Designing an antibody against an ASCH domain protein

The target is an ASCH domain-containing protein from Lachnospiraceae, possibly just one domain of it. The site combines two helical stretches with neighboring loops and the C-terminal tail, mixing charged and aromatic side chains.

Target sequence: MILDCLIVKEKWLSMILDGYKSLEIRGCRTHKRGLIGLIQSGTGEVKGIASLTDCRKLDKKDFVRLQGFHQIKDKEWEELPYKNVYGWKMENRRRLRKPVKYNHPRGAVIWVKVDIPEEVLYGKEKCDK

The binder is an antibody Fv, a pair of heavy-chain and light-chain variable domains.

Starting design: VH: EVQLVESGGGLVQPGGSLRLSCAASGFKVSSQSVHWVRQAPGKGLEWLGEIYKKVGLYDYADSVKGRFTISADTSKNTAYLQMNSLRAEDTAVYYCARIDSKLTPRQFAYWGQGTLVTVSS VL: DIQMTQSPSSLSASVGDRVTITCRASQDIFDGLAWYQQKPGKAPKLLIYSSSKLLSGVPSRFSGSGSGTDFTLTISSLQPEDFATYYCQQAWDYLLTFGQGTKVEIK

The predicted pose of the binder on its target:
Amino acid sequence: MILDCLIVKEKWLSMILDGYKSLEIRGCRTHKRGLIGLIQSGTGEVKGIASLTDCRKLDKKDFVRLQGFHQIKDKEWEELPYKNVYGWKMENRRRLRKPVKYNHPRGAVIWVKVDIPEEVLYGKEKCDK
Amino acid sequence: EVQLVESGGGLVQPGGSLRLSCAASGFKVSSQSVHWVRQAPGKGLEWLGEIYKKVGLYDYADSVKGRFTISADTSKNTAYLQMNSLRAEDTAVYYCARIDSKLTPRQFAYWGQGTLVTVSS
Amino acid sequence: DIQMTQSPSSLSASVGDRVTITCRASQDIFDGLAWYQQKPGKAPKLLIYSSSKLLSGVPSRFSGSGSGTDFTLTISSLQPEDFATYYCQQAWDYLLTFGQGTKVEIK
Repeated sequence: MILDCLIVKEKWLSMILDGYKSLEIRGCRTHKRGLIGLIQSGTGEVKGIASLTDCRKLDKKDFVRLQGFHQIKDKEWEELPYKNVYGWKMENRRRLRKPVKYNHPRGAVIWVKVDIPEEVLYGKEKCDK
Repeated sequence: EVQLVESGGGLVQPGGSLRLSCAASGFKVSSQSVHWVRQAPGKGLEWLGEIYKKVGLYDYADSVKGRFTISADTSKNTAYLQMNSLRAEDTAVYYCARIDSKLTPRQFAYWGQGTLVTVSS
Repeated sequence: DIQMTQSPSSLSASVGDRVTITCRASQDIFDGLAWYQQKPGKAPKLLIYSSSKLLSGVPSRFSGSGSGTDFTLTISSLQPEDFATYYCQQAWDYLLTFGQGTKVEIK
């Protein structure tokens, strides 16, 4: 199955897959929804999957009030490197038992399309434990 | 199965120090967070803090910040609560707790049995 | 930090009664709320996560509702094993806080 896979730095990806972070902060809007893959930046591997359920433009009040979901504690609103700030909401996050390798397209920085075997997506694989 | 076992509670004088242990099995403290929660006799639950060593995250409740330190020894698969400058109001049962990785946000599916700390002269 | 206020502090009820406990947050926590049951001498037990989602193995007579600042735990038909103290907990902020508890006693 071909999935859109989001590239995420290791720290934030670990937090997403371990249940700490459900809101990804980005500088752009997305219209993608439903099942996505999660790539650990720099590895050439899809490490997990999630359901992308919402994308909202945030103001400073939202960013402060949503800290429990985005887990950004080391930057104030004014320090964010974005002209516009968007929260991408993820649910049903699952670590893949076996990471899926892919060939990283030159220049891809946000999204990569990856063919993921359906037995990996729909099997009885569990992350955690 | 996931298990958490607290130990190290006891009687201590005000101003004293005590270190509690949270022995983990069924998961690695190097890859999952451990939280501390206390309950004074006849009172409600109070979250004290967390360690998530994998990402270098340490958080403390304001009530204990500066007096309590949370740490972990990955070779022993054990988290610790170091309590300094103890006061009578620190008398409580101390629990360690862990989230389920499928639960979000942080909600505690696994708890230890608790260990009693009594601060009295 | 986010203050969590439960109501009532205690209540008396009979087996078979419908019991409703409320929890109010000092600010919007969206659906970041858990409910716990605690019996004397025991550790708390998670019942409800994400305000309304029932943990596996928890009887269906328990339900949670609400979002934002106002949340409700309902026990549709109280059973003898349900006499306990119940706590809400916000999990929105990185500094986690509990409500003060609601003791459910036999009438």

Numbering runs sequentially along each chain, with no antibody scheme. Every structure here, and every gain or loss in binding, is computed rather than measured. Each round mutates the baseline, the best design so far.

Round 1 makes heavy-chain Y52R in CDR-H2. The starting design cannot be placed reliably on the target, so the contacts of this tyrosine, like those of all its residues, are unknown. Swapping the ring for a positive charge appears to impair predicted binding. The variant's placement is also uncertain, leaving the cause open.

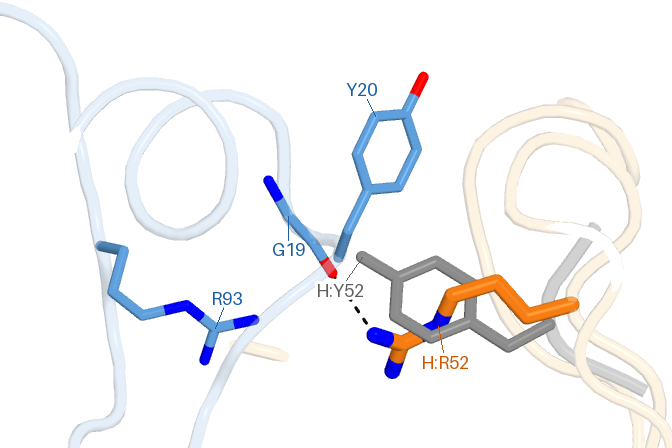
Heavy-chain Y52R by target Gly19, Tyr20 and Arg93, with the old binder laid onto the new pose, the old side chain gray, the new one orange and target residues blue. In every panel, a dashed line is a polar contact in that particular model; some don't hold up in repeat predictions, and the text doesn't count them.

Round 2, light-chain D28S, trades a negative charge in CDR-L1 for a small hydroxyl. Predicted affinity will probably stay put. No dependable pose emerges, and the aspartate stays.

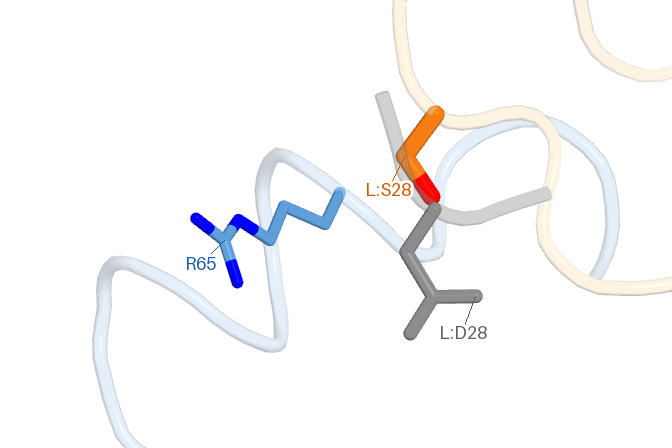
Light-chain D28S with target Arg65.

Round 3 combines heavy-chain Y52W/T104D with light-chain F30Y/W92I, altering aromatics in CDR-H2, CDR-L1 and CDR-L3 and adding an acid to CDR-H3. In this variant, the modeled interaction is weakened. With no trustworthy structure and four simultaneous mutations, none can be singled out.

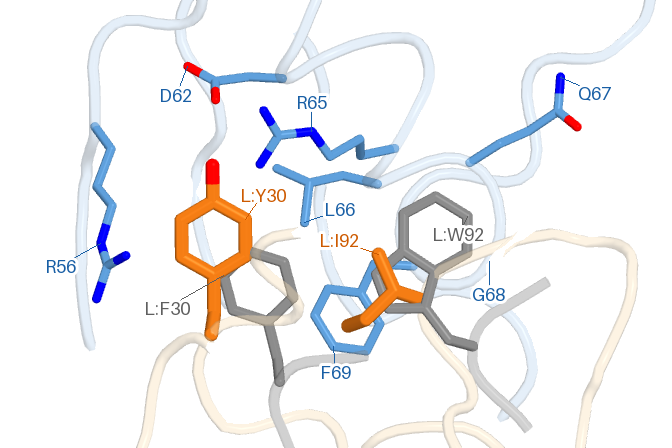
Light-chain F30Y/W92I with target residues including Arg65, Leu66 and Phe69.

Round 4 models heavy-chain L57W, replacing a CDR-H2 leucine with a much larger ring system. Computed binding appears to suffer, and there is no settled pose to show why.

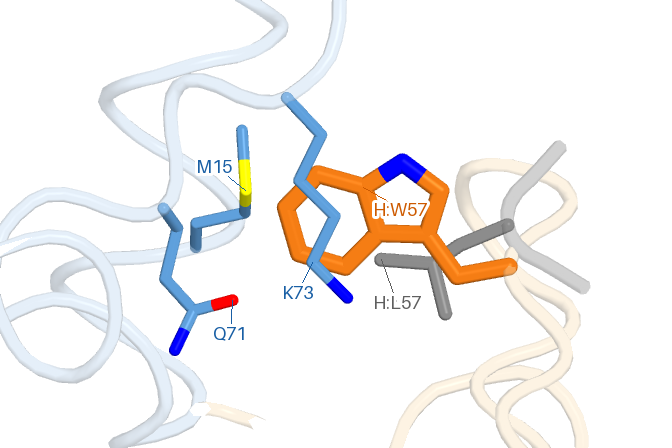
Heavy-chain L57W with target Met15, Gln71 and Lys73.

Round 5, heavy-chain G26I, puts a branched side chain in place of a flexible CDR-H1 glycine. Affinity is expected to stay about level. The pose remains unresolved, and the mutation is dropped.

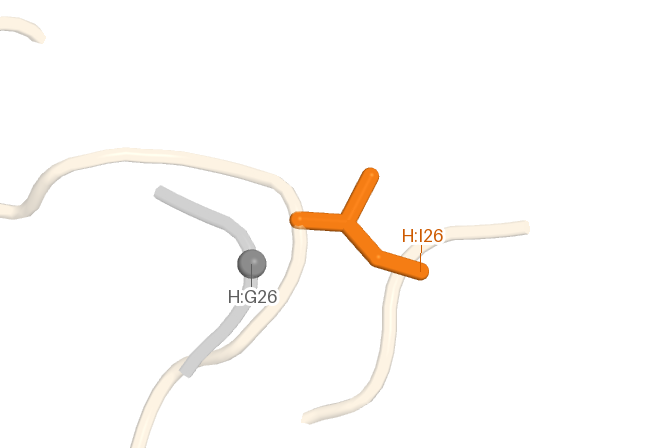
Heavy-chain G26I, with no target residue near enough to draw.

Round 6 makes heavy-chain R106T, shortening a CDR-H3 side chain and removing its charge. The predicted interaction is weaker in this variant, again without reliable contacts to explain it.

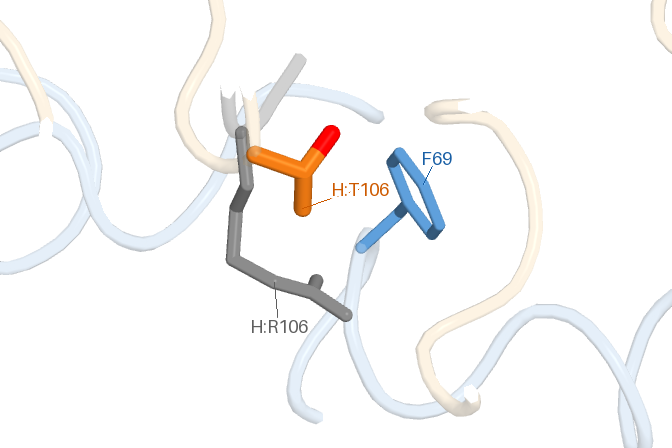
Heavy-chain R106T with target Phe69, the old binder laid onto the new pose.

Round 7 tries heavy-chain S33Y, exchanging a small CDR-H1 serine for a bulky aromatic. It appears to reduce modeled binding. Crowding is possible, but the pose is too uncertain to tell. The starting design is still the baseline.

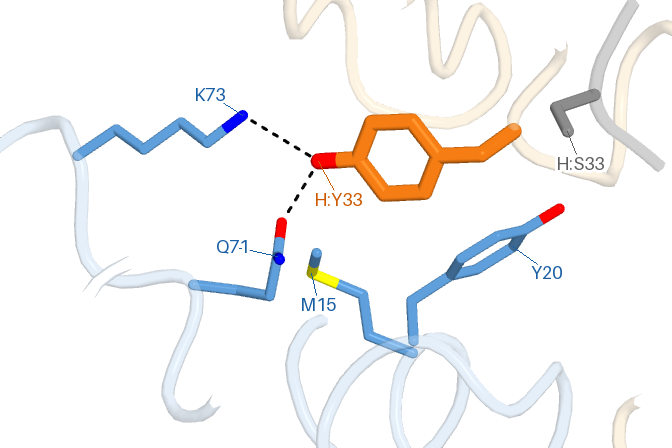
Heavy-chain S33Y with target Met15, Tyr20, Gln71 and Lys73.

Round 8, heavy-chain D100N, turns a CDR-H3 acid into a neutral amide of similar shape. Predicted affinity will probably increase, and this becomes the baseline. The antibody now has a credible pose, in which heavy-chain Asn100 just grazes target Asp128. So slight a contact suggests that the benefit comes from relieving repulsion between two acids.

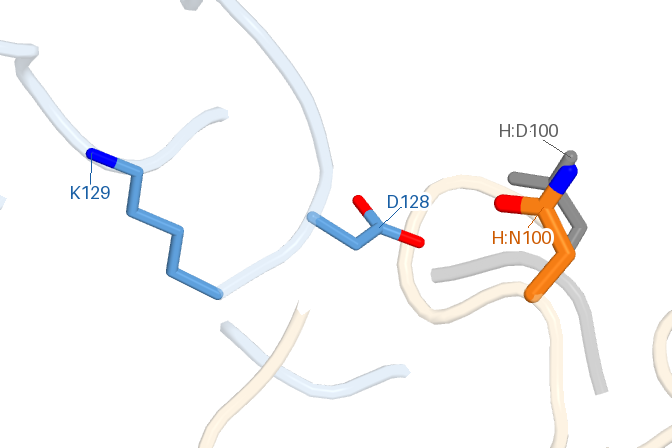
Heavy-chain D100N with target Asp128 and Lys129.

Round 9 joins heavy-chain G26W/D59L/S101T to light-chain F30I. Beforehand, heavy-chain Gly26 brushes target Cys127 and Asp128, heavy-chain Asp59 forms a salt bridge with target Lys73, and heavy-chain Ser101 rests on target Asp18 and hydrogen-bonds to Asp128. Light-chain Phe30 lies against target Arg65, Leu66 and Phe69. The modeled interaction is roughly preserved, and the baseline stands.

Heavy-chain Trp26 and Leu59 find no lasting partners, light-chain Ile30 loses target Leu66, and heavy-chain Arg98 loses its salt bridge to target Asp128. Heavy-chain Thr101 stays on target Asp18 but exchanges the Asp128 bond for a backbone bond with Gly19. The contacts do not fully explain why these losses cost so little.

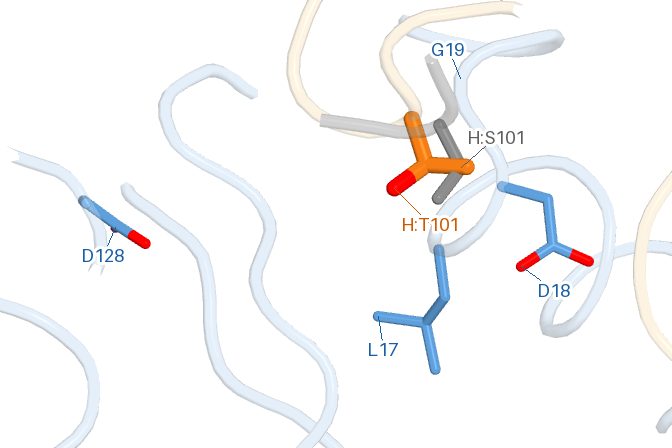
Heavy-chain S101T with target Leu17, Asp18, Gly19 and Asp128.

Round 10 makes heavy-chain Y52D/K54L and light-chain F30Y/Y94L. Heavy-chain Tyr52 hydrogen-bonds to target Asp18 and the Ser14 backbone while leaning on Asp18 and Tyr20. Heavy-chain Lys54 touches target Ser14, near the like charge of Arg95. Light-chain Phe30 covers target Arg65, Leu66 and Phe69, and light-chain Tyr94 meets target Lys73. The combination appears to impair predicted binding severely and is discarded. The pose becomes unreliable. Replacing a well-packed ring with an acid beside target Asp18 is a plausible cause, though it is not tested alone.

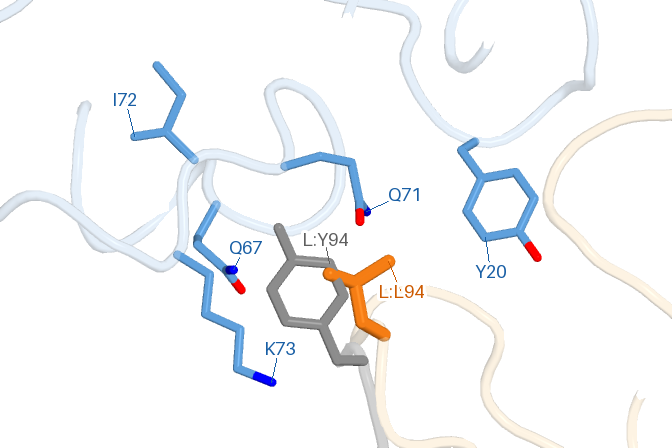
Light-chain Y94L with target Tyr20, Gln67, Gln71 and Lys73, the variant laid onto the earlier pose.

Round 11 makes light-chain Y94L alone, replacing the CDR-L3 tyrosine that rests on target Lys73. Affinity is expected to rise, and the mutation joins the baseline. The leucine fits against target Tyr20, Gln71 and Lys73, perhaps because a compact, branched side chain settles there more easily than a long ring.

Other contacts shift too. Heavy-chain Ser101 and Lys102 gain backbone hydrogen bonds to target Arg93, and light-chain Asp93 takes over the salt bridge to target Lys73 from heavy-chain Asp59. Heavy-chain His35 and Lys102 lose their links to target Tyr20 and Glu125, respectively. The loss in round 10 therefore probably involves its other mutations.

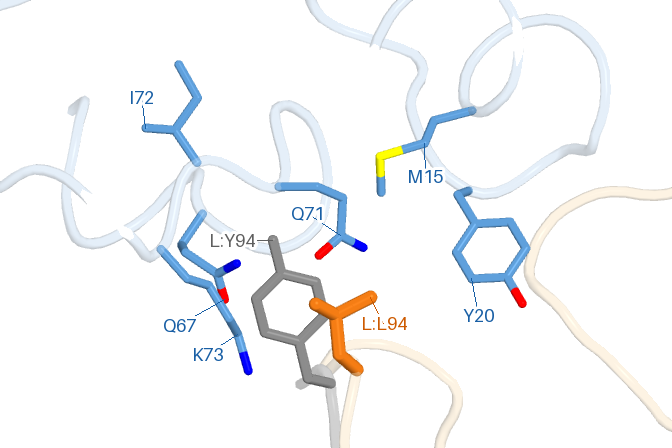
Light-chain Y94L with target residues including Tyr20, Gln71 and Lys73.

Round 12 is heavy-chain S33W/E50F/Y52H/N100F. Heavy-chain Ser33 and Glu50 both hydrogen-bond to target Tyr20, heavy-chain Tyr52 engages target Ser14, Asp18 and Tyr20, and heavy-chain Asn100 skims target Asp128. In this variant, the computed interaction is greatly weakened, and the set is dropped. No convincing pose survives. Large rings may crowd target Tyr20 while removing its polar partners, but the individual effects cannot be separated.

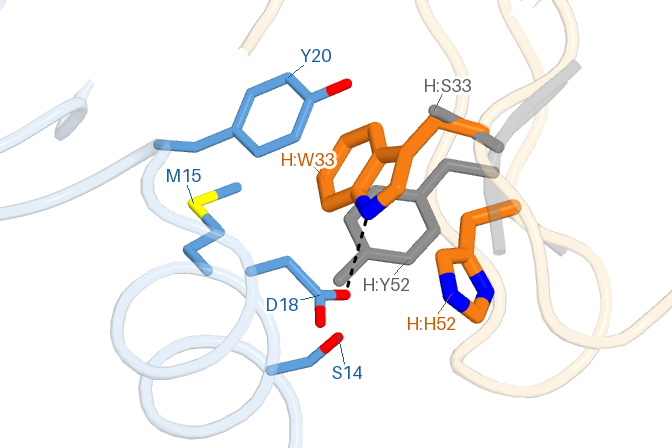
Heavy-chain S33W/Y52H with target Ser14, Met15, Asp18 and Tyr20.

Round 13 models heavy-chain I99V, trimming one carbon from a CDR-H3 residue that presses against target Tyr20. Predicted binding appears to fall sharply, so the isoleucine stays. The variant has no dependable pose, which suggests that a snug hydrophobic fit against this tyrosine matters.

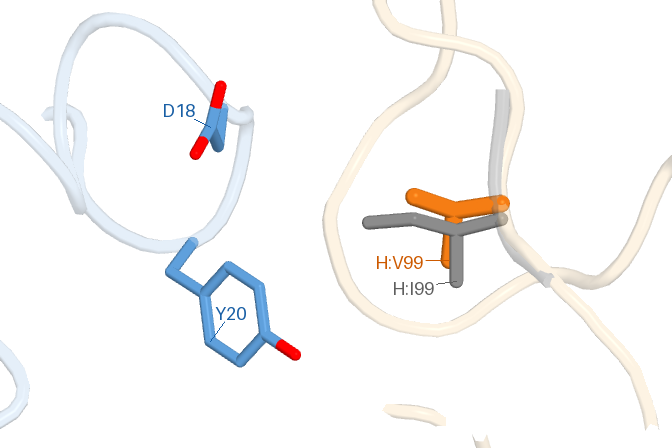
Heavy-chain I99V with target Asp18 and Tyr20, the variant laid onto the earlier pose.

Round 14, light-chain D31N, neutralizes a CDR-L1 aspartate that has no consistent target contact. Affinity is expected to drop steeply, and the baseline is unchanged. The asparagine has no regular partner either, so the contacts do not explain the result.

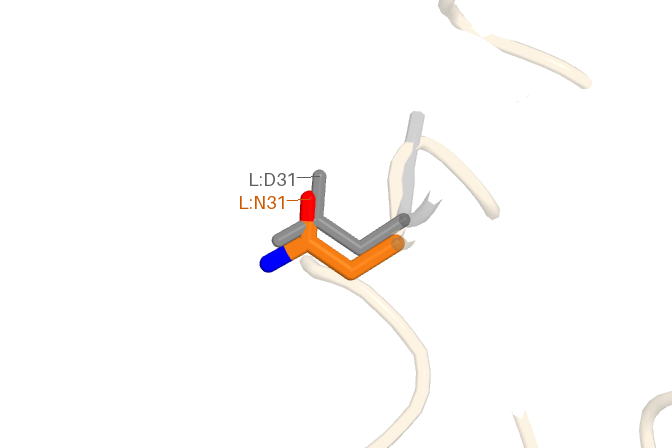
Light-chain D31N, with no target residue near enough to draw.

Round 15 combines heavy-chain Q32K/Y52W/P105G with light-chain F30Y. Heavy-chain Gln32 lies against target Lys129 and bonds to its backbone, heavy-chain Tyr52 holds target Ser14, Asp18 and Tyr20, and heavy-chain Pro105 only grazes target Gly19. Light-chain Phe30 sits on target Arg65, Leu66 and Phe69. The modeled interaction is greatly strengthened, and all four mutations are kept.

Heavy-chain Lys32 forms a salt bridge with target Asp18, despite the nearby positive Arg95. Heavy-chain Trp52 gives up the tyrosine's hydrogen bonds but spreads across target Ser14, Met15, Asp18 and Tyr20. Heavy-chain Gly105 bonds backbone to backbone with target Gly19, plausibly helped by the flexibility and amide hydrogen that proline lacks. Light-chain Tyr30 hydrogen-bonds to target Arg65 and stays against Phe69.

Elsewhere, heavy-chain His35 regains target Tyr20, heavy-chain Leu57 reaches target Met15, and heavy-chain Lys54 moves from target Ser14 to Glu10. Light-chain Asp93 loses its salt bridge, and light-chain Leu94 leaves target Tyr20. No single mutation can take the credit. Heavy-chain Y52W and light-chain F30Y also appear in the losing set of round 3, so context probably matters.

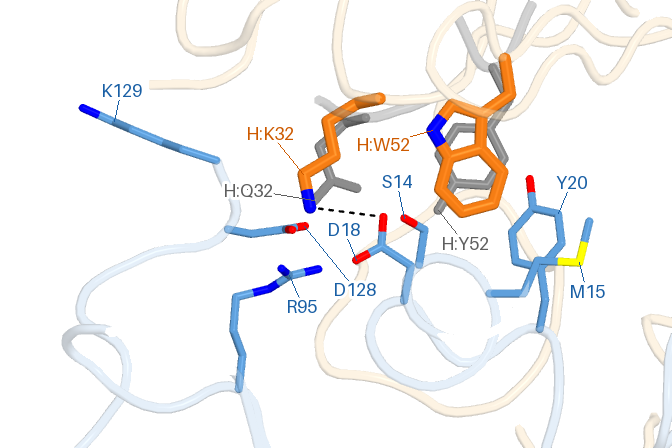
Heavy-chain Q32K/Y52W with target residues including Met15, Asp18, Tyr20, Arg95 and Lys129.

This is the best design overall, carrying heavy-chain Q32K/Y52W/D100N/P105G and light-chain F30Y/Y94L. Its interface is confidently modeled, and it is predicted to bind far better than the start.

Final design: VH: EVQLVESGGGLVQPGGSLRLSCAASGFKVSSKSVHWVRQAPGKGLEWLGEIWKKVGLYDYADSVKGRFTISADTSKNTAYLQMNSLRAEDTAVYYCARINSKLTGRQFAYWGQGTLVTVSS VL: DIQMTQSPSSLSASVGDRVTITCRASQDIYDGLAWYQQKPGKAPKLLIYSSSKLLSGVPSRFSGSGSGTDFTLTISSLQPEDFATYYCQQAWDLLLTFGQGTKVEIK

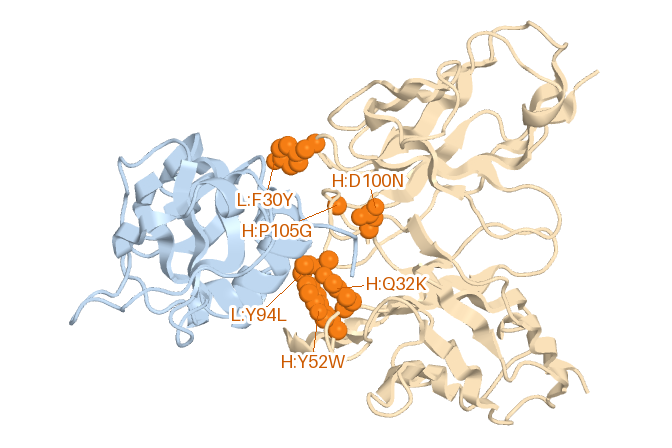
The whole final complex, with the target pale blue, the binder pale orange and side chains that differ from the start as orange spheres.

The predictions favor a binder built around target Tyr20, with hydrogen bonds from heavy-chain Ser33, His35 and Glu50 and close packing from heavy-chain Ile99 and Arg106. Beside it, they favor a combination of a broad aromatic at heavy-chain 52, a positive charge at heavy-chain 32 facing target Asp18, and glycine at heavy-chain 105 against target Gly19. Target Asp128 suits a neutral amide at heavy-chain 100, supported by heavy-chain Arg98, Ser101 and Tyr110, while the CDR-H3 backbone holds target Arg93. Along the target stretch from Arg65 to Lys73, the favored design offers aromatics at light-chain 30 and 92 and a compact leucine at light-chain 94.

The predictions argue against an acid at heavy-chain 100, arginine at heavy-chain 52, bulky rings at heavy-chain 33 or 57, and shortening heavy-chain Ile99 or Arg106. They also favor keeping light-chain Asp31, even though no direct contact accounts for its value.